# Fitting a helical minibinder to a VHS domain

How does a small protein cover an oily surface that has charged residues along its edges? That was the problem posed by our target, a VHS domain-containing protein from Euteleostomi. Its helices presented leucines, isoleucines and valines beside glutamates and arginines, so a partner had to bury hydrocarbon while leaving the charges access to water or to an opposite charge.

The target sequence: MEFLMGNPFSTPVGQRIERATSSSLPSEDWEVNMEICDIINSSEEGPKDSLRAIKKRIVGNKNFKEVMLTLTVLETCVKNCGYRFHILVTTRDFIEGVLVRSIIPRNNPPQILHDRVLGIIQVRRGSRE

The starting minibinder, 79 residues long: MKEIIKILRRIVIFFMRLLAEEAIEEGEEAKKELKRFLEDLIQAIEEAMEDIESGDPVYDELEKFKDELEEIKREVEEN

Here is the predicted structure of the unmutated complex.
Amino acid sequence: MEFLMGNPFSTPVGQRIERATSSSLPSEDWEVNMEICDIINSSEEGPKDSLRAIKKRIVGNKNFKEVMLTLTVLETCVKNCGYRFHILVTTRDFIEGVLVRSIIPRNNPPQILHDRVLGIIQVRRGSRE
Amino acid sequence: MKEIIKILRRIVIFFMRLLAEEAIEEGEEAKKELKRFLEDLIQAIEEAMEDIESGDPVYDELEKFKDELEEIKREVEEN
Repeated sequence: MEFLMGNPFSTPVGQRIERATSSSLPSEDWEVNMEICDIINSSEEGPKDSLRAIKKRIVGNKNFKEVMLTLTVLETCVKNCGYRFHILVTTRDFIEGVLVRSIIPRNNPPQILHDRVLGIIQVRRGSRE
Repeated sequence: MKEIIKILRRIVIFFMRLLAEEAIEEGEEAKKELKRFLEDLIQAIEEAMEDIESGDPVYDELEKFKDELEEIKREVEEN
């Protein structure tokens, strides 16, 4: 297997994720999706490597088919993989940052983020102005 | 976009149910942290819904997503 520095698709599991999420697929490739789960469960680096590849396929990706196929891979892995994978994907940064806020469309700034920014602004104004 | 949100909802709800089971077993500090996380997710979805007309199928899927998150939040609060 080739190692490219910082390329999440160059690892064993990353190569399968890239193939399983290609927009050229006619439909989900469940055999490859189960191979991905097997690699995650059987290798030390599989969980971390799979997460990097999944993030690359989701964040900033305008190809909705690739995103849908990636979510299918993720769902399969969540249902079939153990604790080492679970702890990586159940973080706020992943669930909120990568999944919810990256995929759900927004035309205006979120009210929650605006309220947090206002709190910061009040502290700065109180100490300076 | 409706179909992407359906898959995303299934995944996130699965995660939140797993975290809720763990938080209920671990105790009040874990439950409080998970409640805040759920509230942040619910708020993000509510913001997106304000930009979408209520007759849009995407709005309907987001509403289901929000309702299921609120159900999990109530379960954590009650247990």

Nothing here rests on a binding measurement; every structure and outcome is a prediction.

At the outset, the binder's first helix ran from target F64 and M68, past L71, to V78 and I95. Its second helix lay against target R92, E96, V100 and R101, and its third reached target I104. Substitutions were always made in the binder, and we will compare each variant with the reference, meaning the best design up to that point.

## The helical faces over target L71 and I95

Let us begin with L41Y+E47L, which was predicted to be severely damaging. Binder L41 had rested against target I95, E96 and V100, while binder E47 had no regular partner. The variant could not be placed reliably on the target. Tyrosine may have been too bulky for the leucine's space, although the two substitutions were not separated.

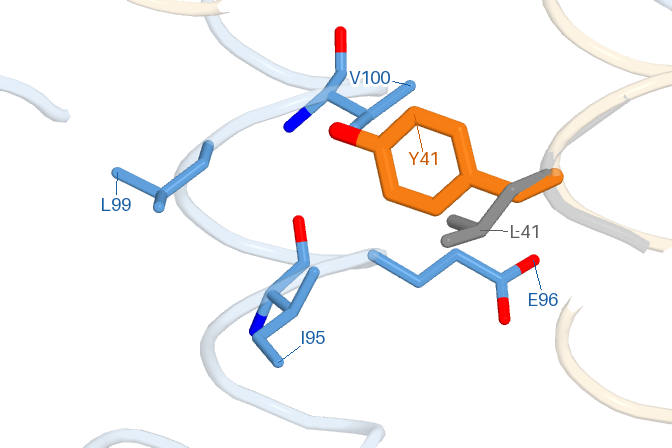
L41Y is overlaid on the reference pose near target I95, E96 and V100, with the old side chain gray, the new one orange and target residues blue. In every panel, a dashed line is a polar contact in that particular model; the text follows the consensus of the predictions, so the two can differ.

L8W+Q43W underperformed badly in silico. On the first helix, L8 had nestled among target L99, I103 and I104, whereas binder Q43 made no lasting contact. No convincing complex emerged, and a plausible reading is that the large indole ring did not fit among those aliphatic side chains.

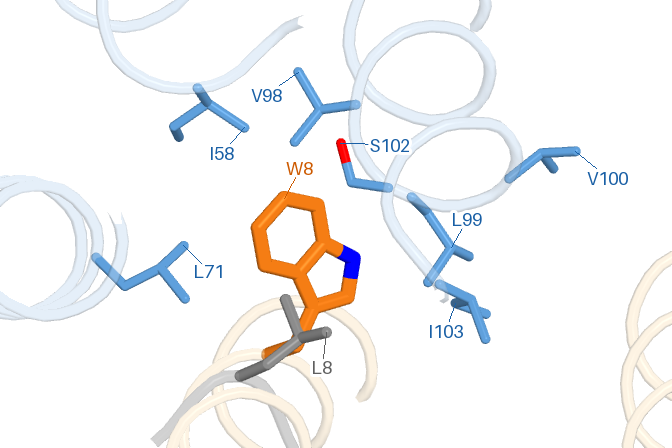
L8W is shown with target L71, L99, V100 and I103.

For F37Y+D40E+E47S, the prediction was heavy damage. Binder F37 had lain against target R92 and I95, and binder D40 had formed salt bridges with target R92 and R116. Now the tyrosine met target V117 and L118, the glutamate met L113, and the serine grazed N108. Binder L41 also lost target I95 and V100. Even modest chemical changes, taken together, apparently redirected the second helix.

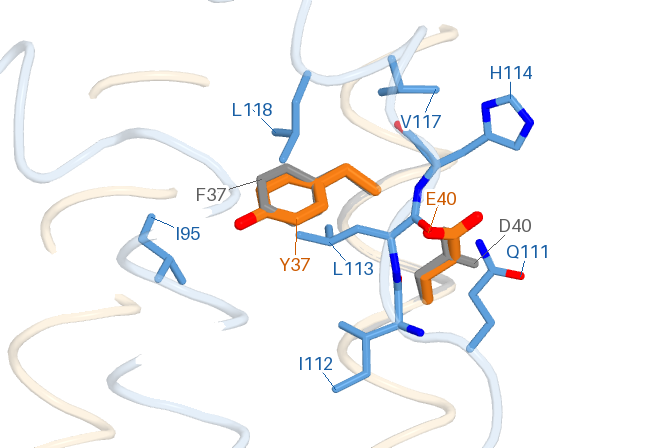
F37Y+D40E appears near target I95, L113, V117 and L118, with the old binder overlaid on the new pose.

E3K+L18F+E47K was predicted to be tolerated, with no real gain, so the reference stayed. Binder position 3 lay against target M68 with either charge, perhaps because glutamate and lysine both offer a hydrocarbon stem. Binder positions 18 and 47, previously without steady partners, only brushed target T90 and N107, respectively.

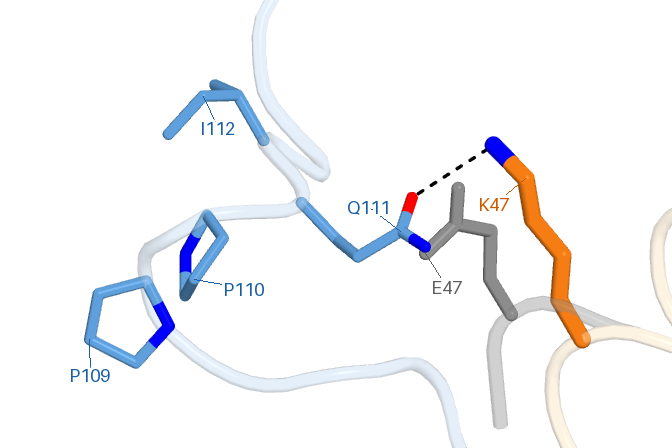
E47K is shown with target P109, P110, Q111 and I112.

Next came I4F+Q43K, which underperformed by a wide margin in silico. The phenylalanine kept the isoleucine's contacts with target F64 and M68 and added V67, L71 and I103, while binder position 43 remained free. However, binder L8 and F65 both lost target I104. The ring may have gained its contacts at its neighbours' expense, a reminder that touching more residues need not mean fitting better.

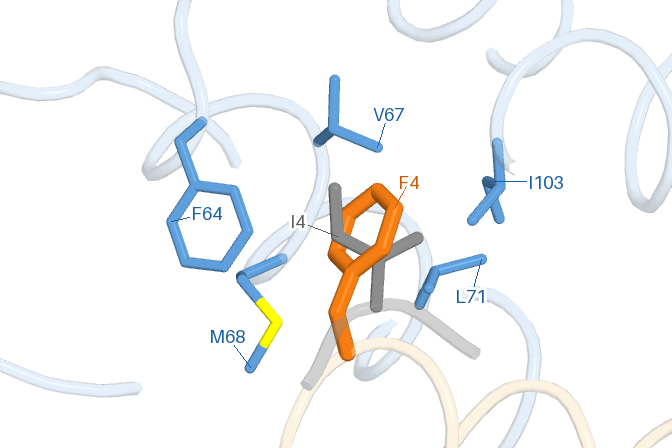
I4F is shown among target F64, V67, M68, L71 and I103.

F37D+A44D+D51Q was predicted to be strongly damaging. Binder F37 and A44 had covered target R92, I95 and R101. In a shifted pose, the new aspartates paired with target R124 and R116, respectively, and binder position 51 lost its light touch on the target loop around N107. Meanwhile, binder I4 left target M68 and binder I11 left target L71. The salt bridges apparently could not repay the disturbed packing.

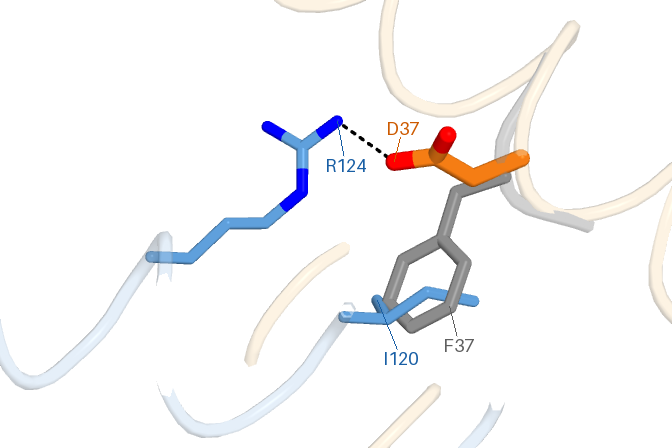
F37D appears beside target I120 and R124, with the old binder overlaid on the new pose.

With L18A+D40Y+D51N, the design greatly underperformed in silico. Binder position 40 exchanged its salt bridges for hydrogen bonds to target E96 and R106 and contact with P110. The alanine skimmed target R125, and the asparagine had no steady partner. The pose moved, and binder F15 and L41 both came off target I95, a loss that may have outweighed what the tyrosine gained.

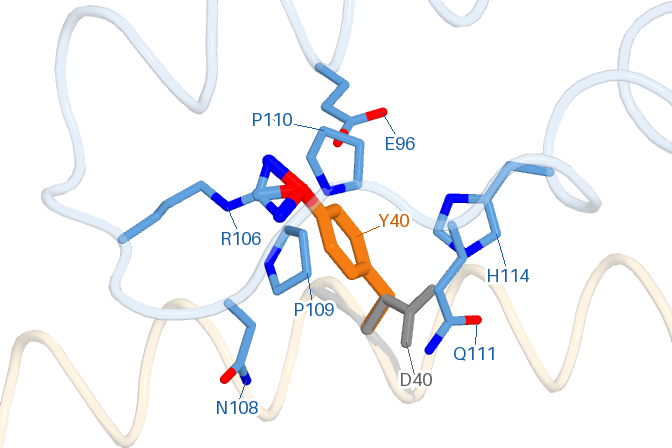
D40Y appears near target E96, R106 and P110, with the old binder overlaid on the new pose.

I7L+A48G outperformed the starting design in silico and became the reference. Leucine retained the contacts with target M68 and L71 and also reached E75. Binder position 48 only grazed target I104 and P105, before and after. Leucine branches farther from the backbone than isoleucine and generally suits helices better, which might explain the gain, though the glycine could have contributed.

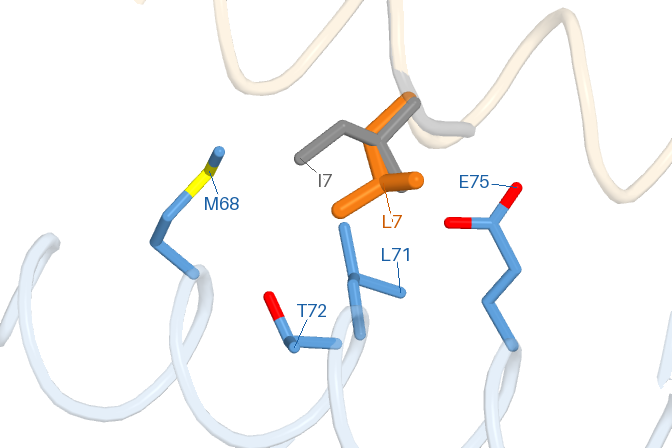
I7L appears against target M68, L71, T72 and E75, with the old binder overlaid on the new pose.

## The charged borders at target E75, R92 and R101

Severe damage was predicted for R36H+F37D+E47P. In the reference, binder R36 brushed target R92, binder F37 covered target R92 and I95, and binder E47 now formed salt bridges with target R101 and R106. The variant had no dependable pose. Removing an aromatic contact, giving up salt bridges and putting proline into a helix were all plausible causes.

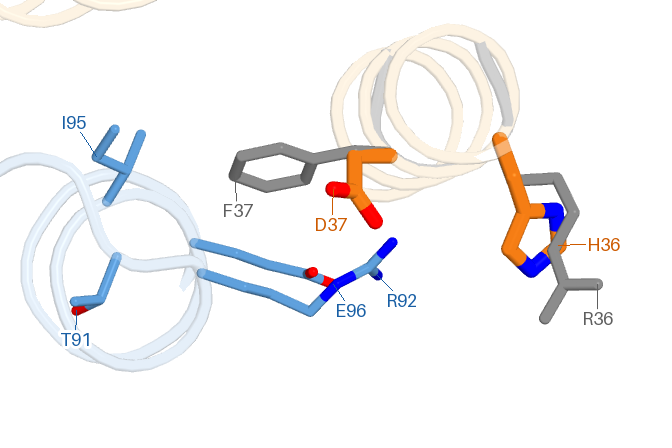
R36H+F37D is overlaid on the reference pose near target T91, R92, I95 and E96.

E3L+F37K+F65H underperformed drastically in silico. The original side chains had touched the target at M68, at R92 and I95, and at I104, respectively, but the variant's placement was uncertain. Lysine would have brought positive charge toward target R92, and histidine would have offered target I104 a more polar partner. Either might have been costly.

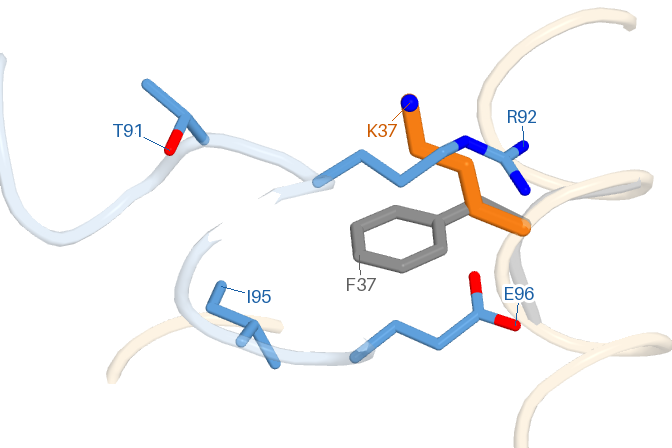
F37K is overlaid on the reference pose near target R92, I95 and E96.

What about I11R+A44E+I52A? It was predicted to be highly damaging. Binder I11 had sat against target L71, L74 and E75, binder A44 against target R101, and binder I52 lightly against target P105. Although each new charge had an opposite charge nearby, no reliable complex formed in the model. Burying arginine among leucines probably cost more than charge pairing could return.

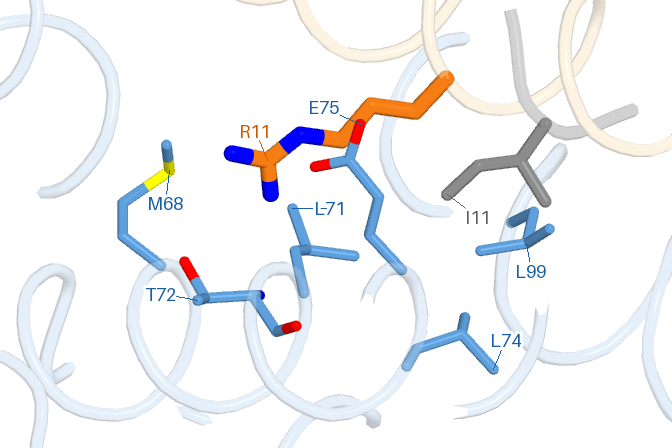
I11R is shown with target L71, L74, E75 and L99.

L18M+A44L+D51N was predicted to be advantageous, and all three substitutions joined the reference. Where alanine had touched only target R101, leucine spanned E96, V100 and R101. The methionine made a new, faint contact with target H86, and binder position 51 stayed against target N107. The salt bridge from binder E47 to target R101 disappeared. Fuller coverage of the valine and the stems of its charged neighbours is an attractive explanation, but A44L was not tested alone.

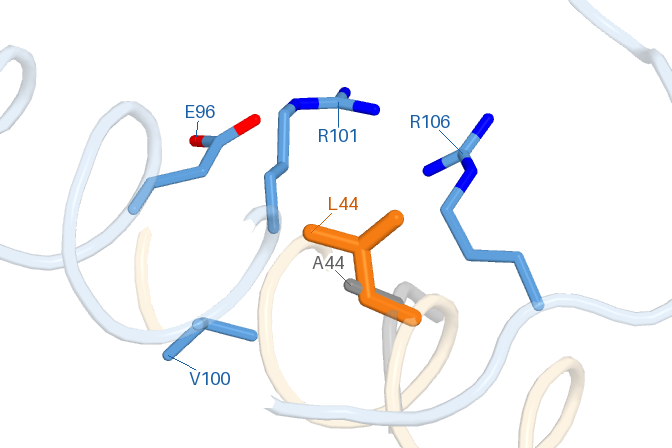
A44L is shown with target E96, V100, R101 and R106.

L7I+M16Q+L44M underperformed this reference in silico. Restoring isoleucine kept target L71 but lost M68, and glutamine only skimmed target I95, where binder M16 had been seated. Methionine at binder position 44 kept the leucine's partners. The visible losses therefore pointed toward the first helix, in keeping with the earlier result at position 7.

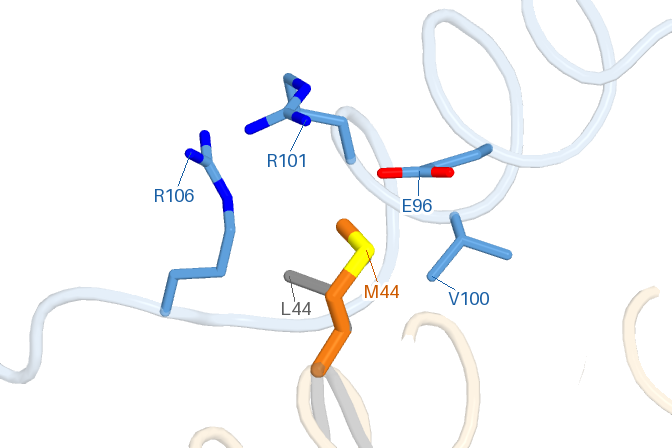
L44M appears near target E96, V100 and R101, with the old binder overlaid on the new pose.

## Along the first helix and across to the target loop

I4M+E68Q was predicted to be tolerated, essentially neutral, and was not carried forward. Methionine retained target F64 and M68 and added V67 and I103, although binder E3 lost target M68. The binder's own position 68, on the third helix, had no steady contact in either form. A flexible chain may fit position 4 more easily than the rigid ring we saw earlier.

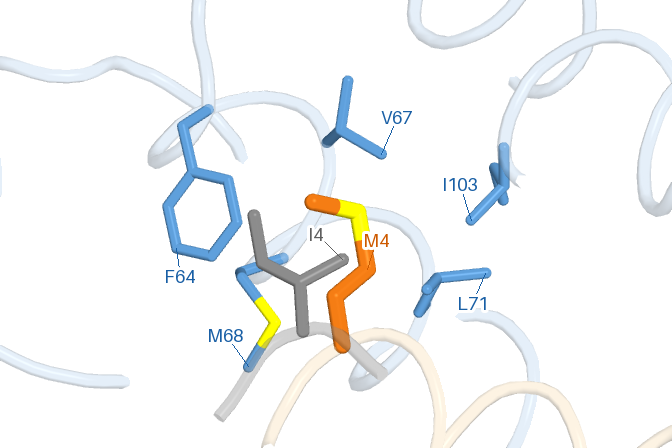
I4M is shown among target F64, V67, M68 and I103.

The pair F15H+F37M underperformed sharply in silico. Histidine kept the phenylalanine's target neighbours, V78, V89, T90 and I95, and methionine kept target R92 and I95. The contacts alone did not explain the result. Possibly a polar imidazole was ill suited to that largely nonpolar patch, or methionine replaced the ring at binder position 37 poorly.

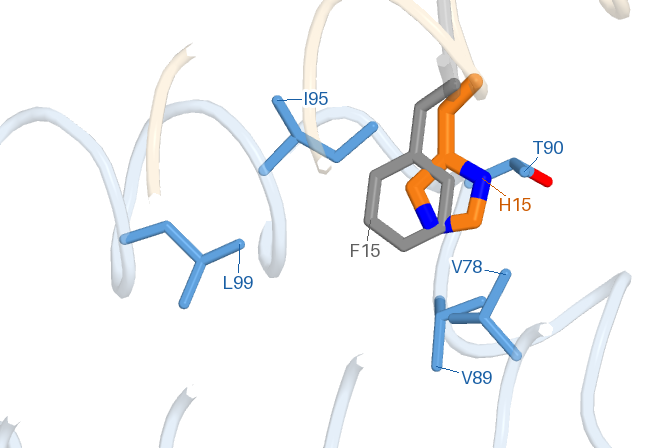
F15H is shown with target V78, V89, T90 and I95.

For I11K+D40N+L41T, the predicted effect was severely damaging. Binder I11 had lain against target L71, L74 and E75, binder D40 had paired with target R92, and binder L41 had met target E96 and V100. No trustworthy pose remained. As with arginine, charge at position 11 was a likely liability, though this variant also neutralized the aspartate and shortened a hydrophobic side chain.

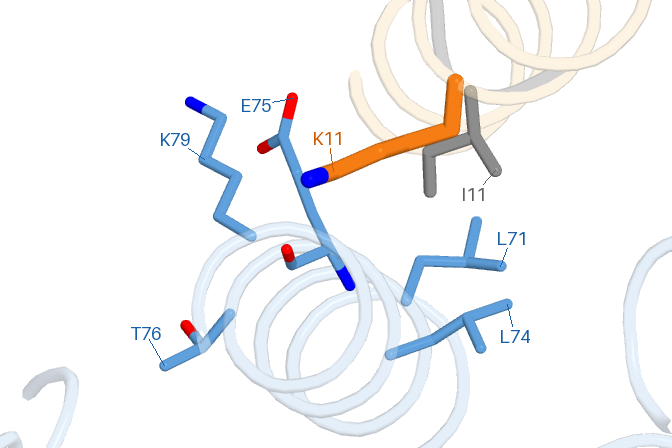
I11K is overlaid on the reference pose near target L71, L74 and E75.

R10G+M16S greatly underperformed in silico. Binder position 10 lost its salt bridge with target E75, and position 16 lost its contact with target I95. Neither small replacement found another partner. Either loss could have mattered, and glycine and serine may also have loosened the helix.

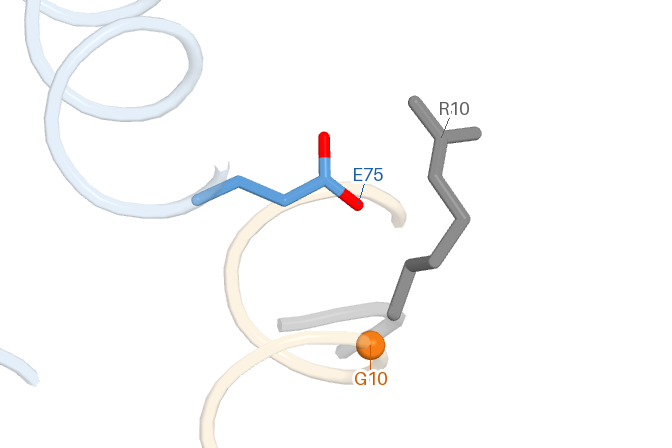
R10G is shown opposite target E75.

F15L+I45M+I52Y outperformed the reference in silico and replaced it. Leucine preserved the contacts with target V78, V89, T90 and I95, so these did not require a ring. Binder position 45 went from grazing target I104 to resting on V100. The tyrosine settled against target P105, which isoleucine had only brushed, and binder N51 gained a hydrogen bond to that proline's backbone. Together, these changes apparently outweighed losses elsewhere, including the contact of binder F65 with target I104.

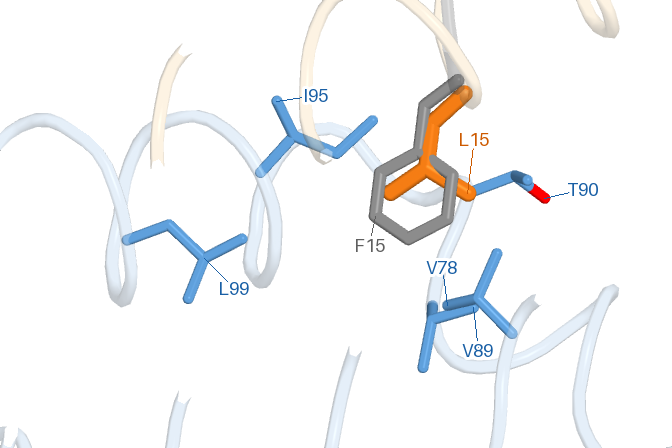
F15L is shown with target V78, V89, T90 and I95.

R36L+L44F+M45R was predicted to be strongly damaging. Binder position 36 still scarcely reached target R92. The phenylalanine kept target V100 and R101 but traded E96 for I104 and R106, while the arginine lost the methionine's hold on target V100 and found no replacement. An oversized ring, a lost nonpolar contact, or both could have been responsible.

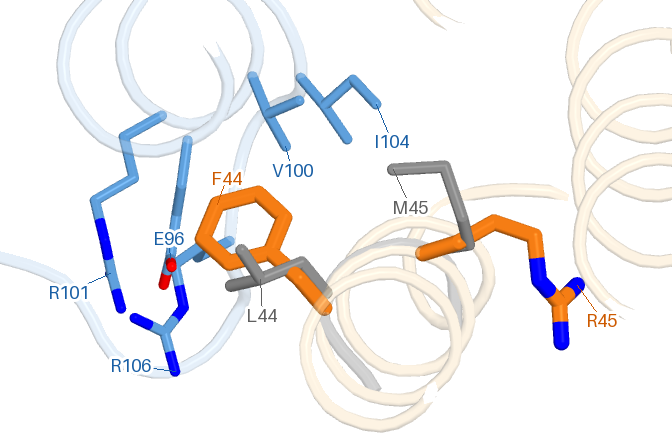
L44F+M45R is shown with target E96, V100, R101, I104 and R106.

## The interface as a whole

The best design combined I7L+A48G, L18M+A44L+D51N and F15L+I45M+I52Y. It far outperformed the starting binder in silico, and its interface was predicted with confidence.

Its sequence: MKEIIKLLRRIVIFLMRMLAEEAIEEGEEAKKELKRFLEDLIQLMEEGMENYESGDPVYDELEKFKDELEEIKREVEEN

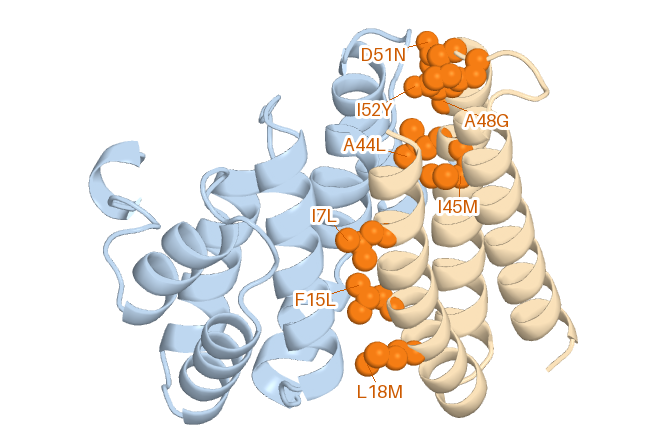
The final complex is shown with the target pale blue, the binder pale orange and the side chains that differ from the start as orange spheres.

So what did this target want? The predictions favored a continuous nonpolar face on the binder's first helix: isoleucine or methionine at position 4 for target F64 and M68, leucine at 7 and isoleucine at 11 around target L71, and leucine at 8 for target L99, I103 and I104. Farther along, leucine or phenylalanine at 15 and methionine at 16 covered target I95.

On the second helix, they favored keeping F37 and L41, with leucine at 44 and methionine at 45 over target V100. Binder N51 and Y52 met the target loop at P105, while binder R10 and D40 supplied opposite charges for target E75 and R92.

The predictions argued against charge at binder positions 11, 37, 44 and 45, polar side chains at 15 and 16, and bulky rings at 4, 8, 40, 41 and 44. Because substitutions always came in groups, each preference remains an inference. The overall pattern favored medium-sized hydrophobic side chains across the middle of the site, with complementary charges kept at its edges.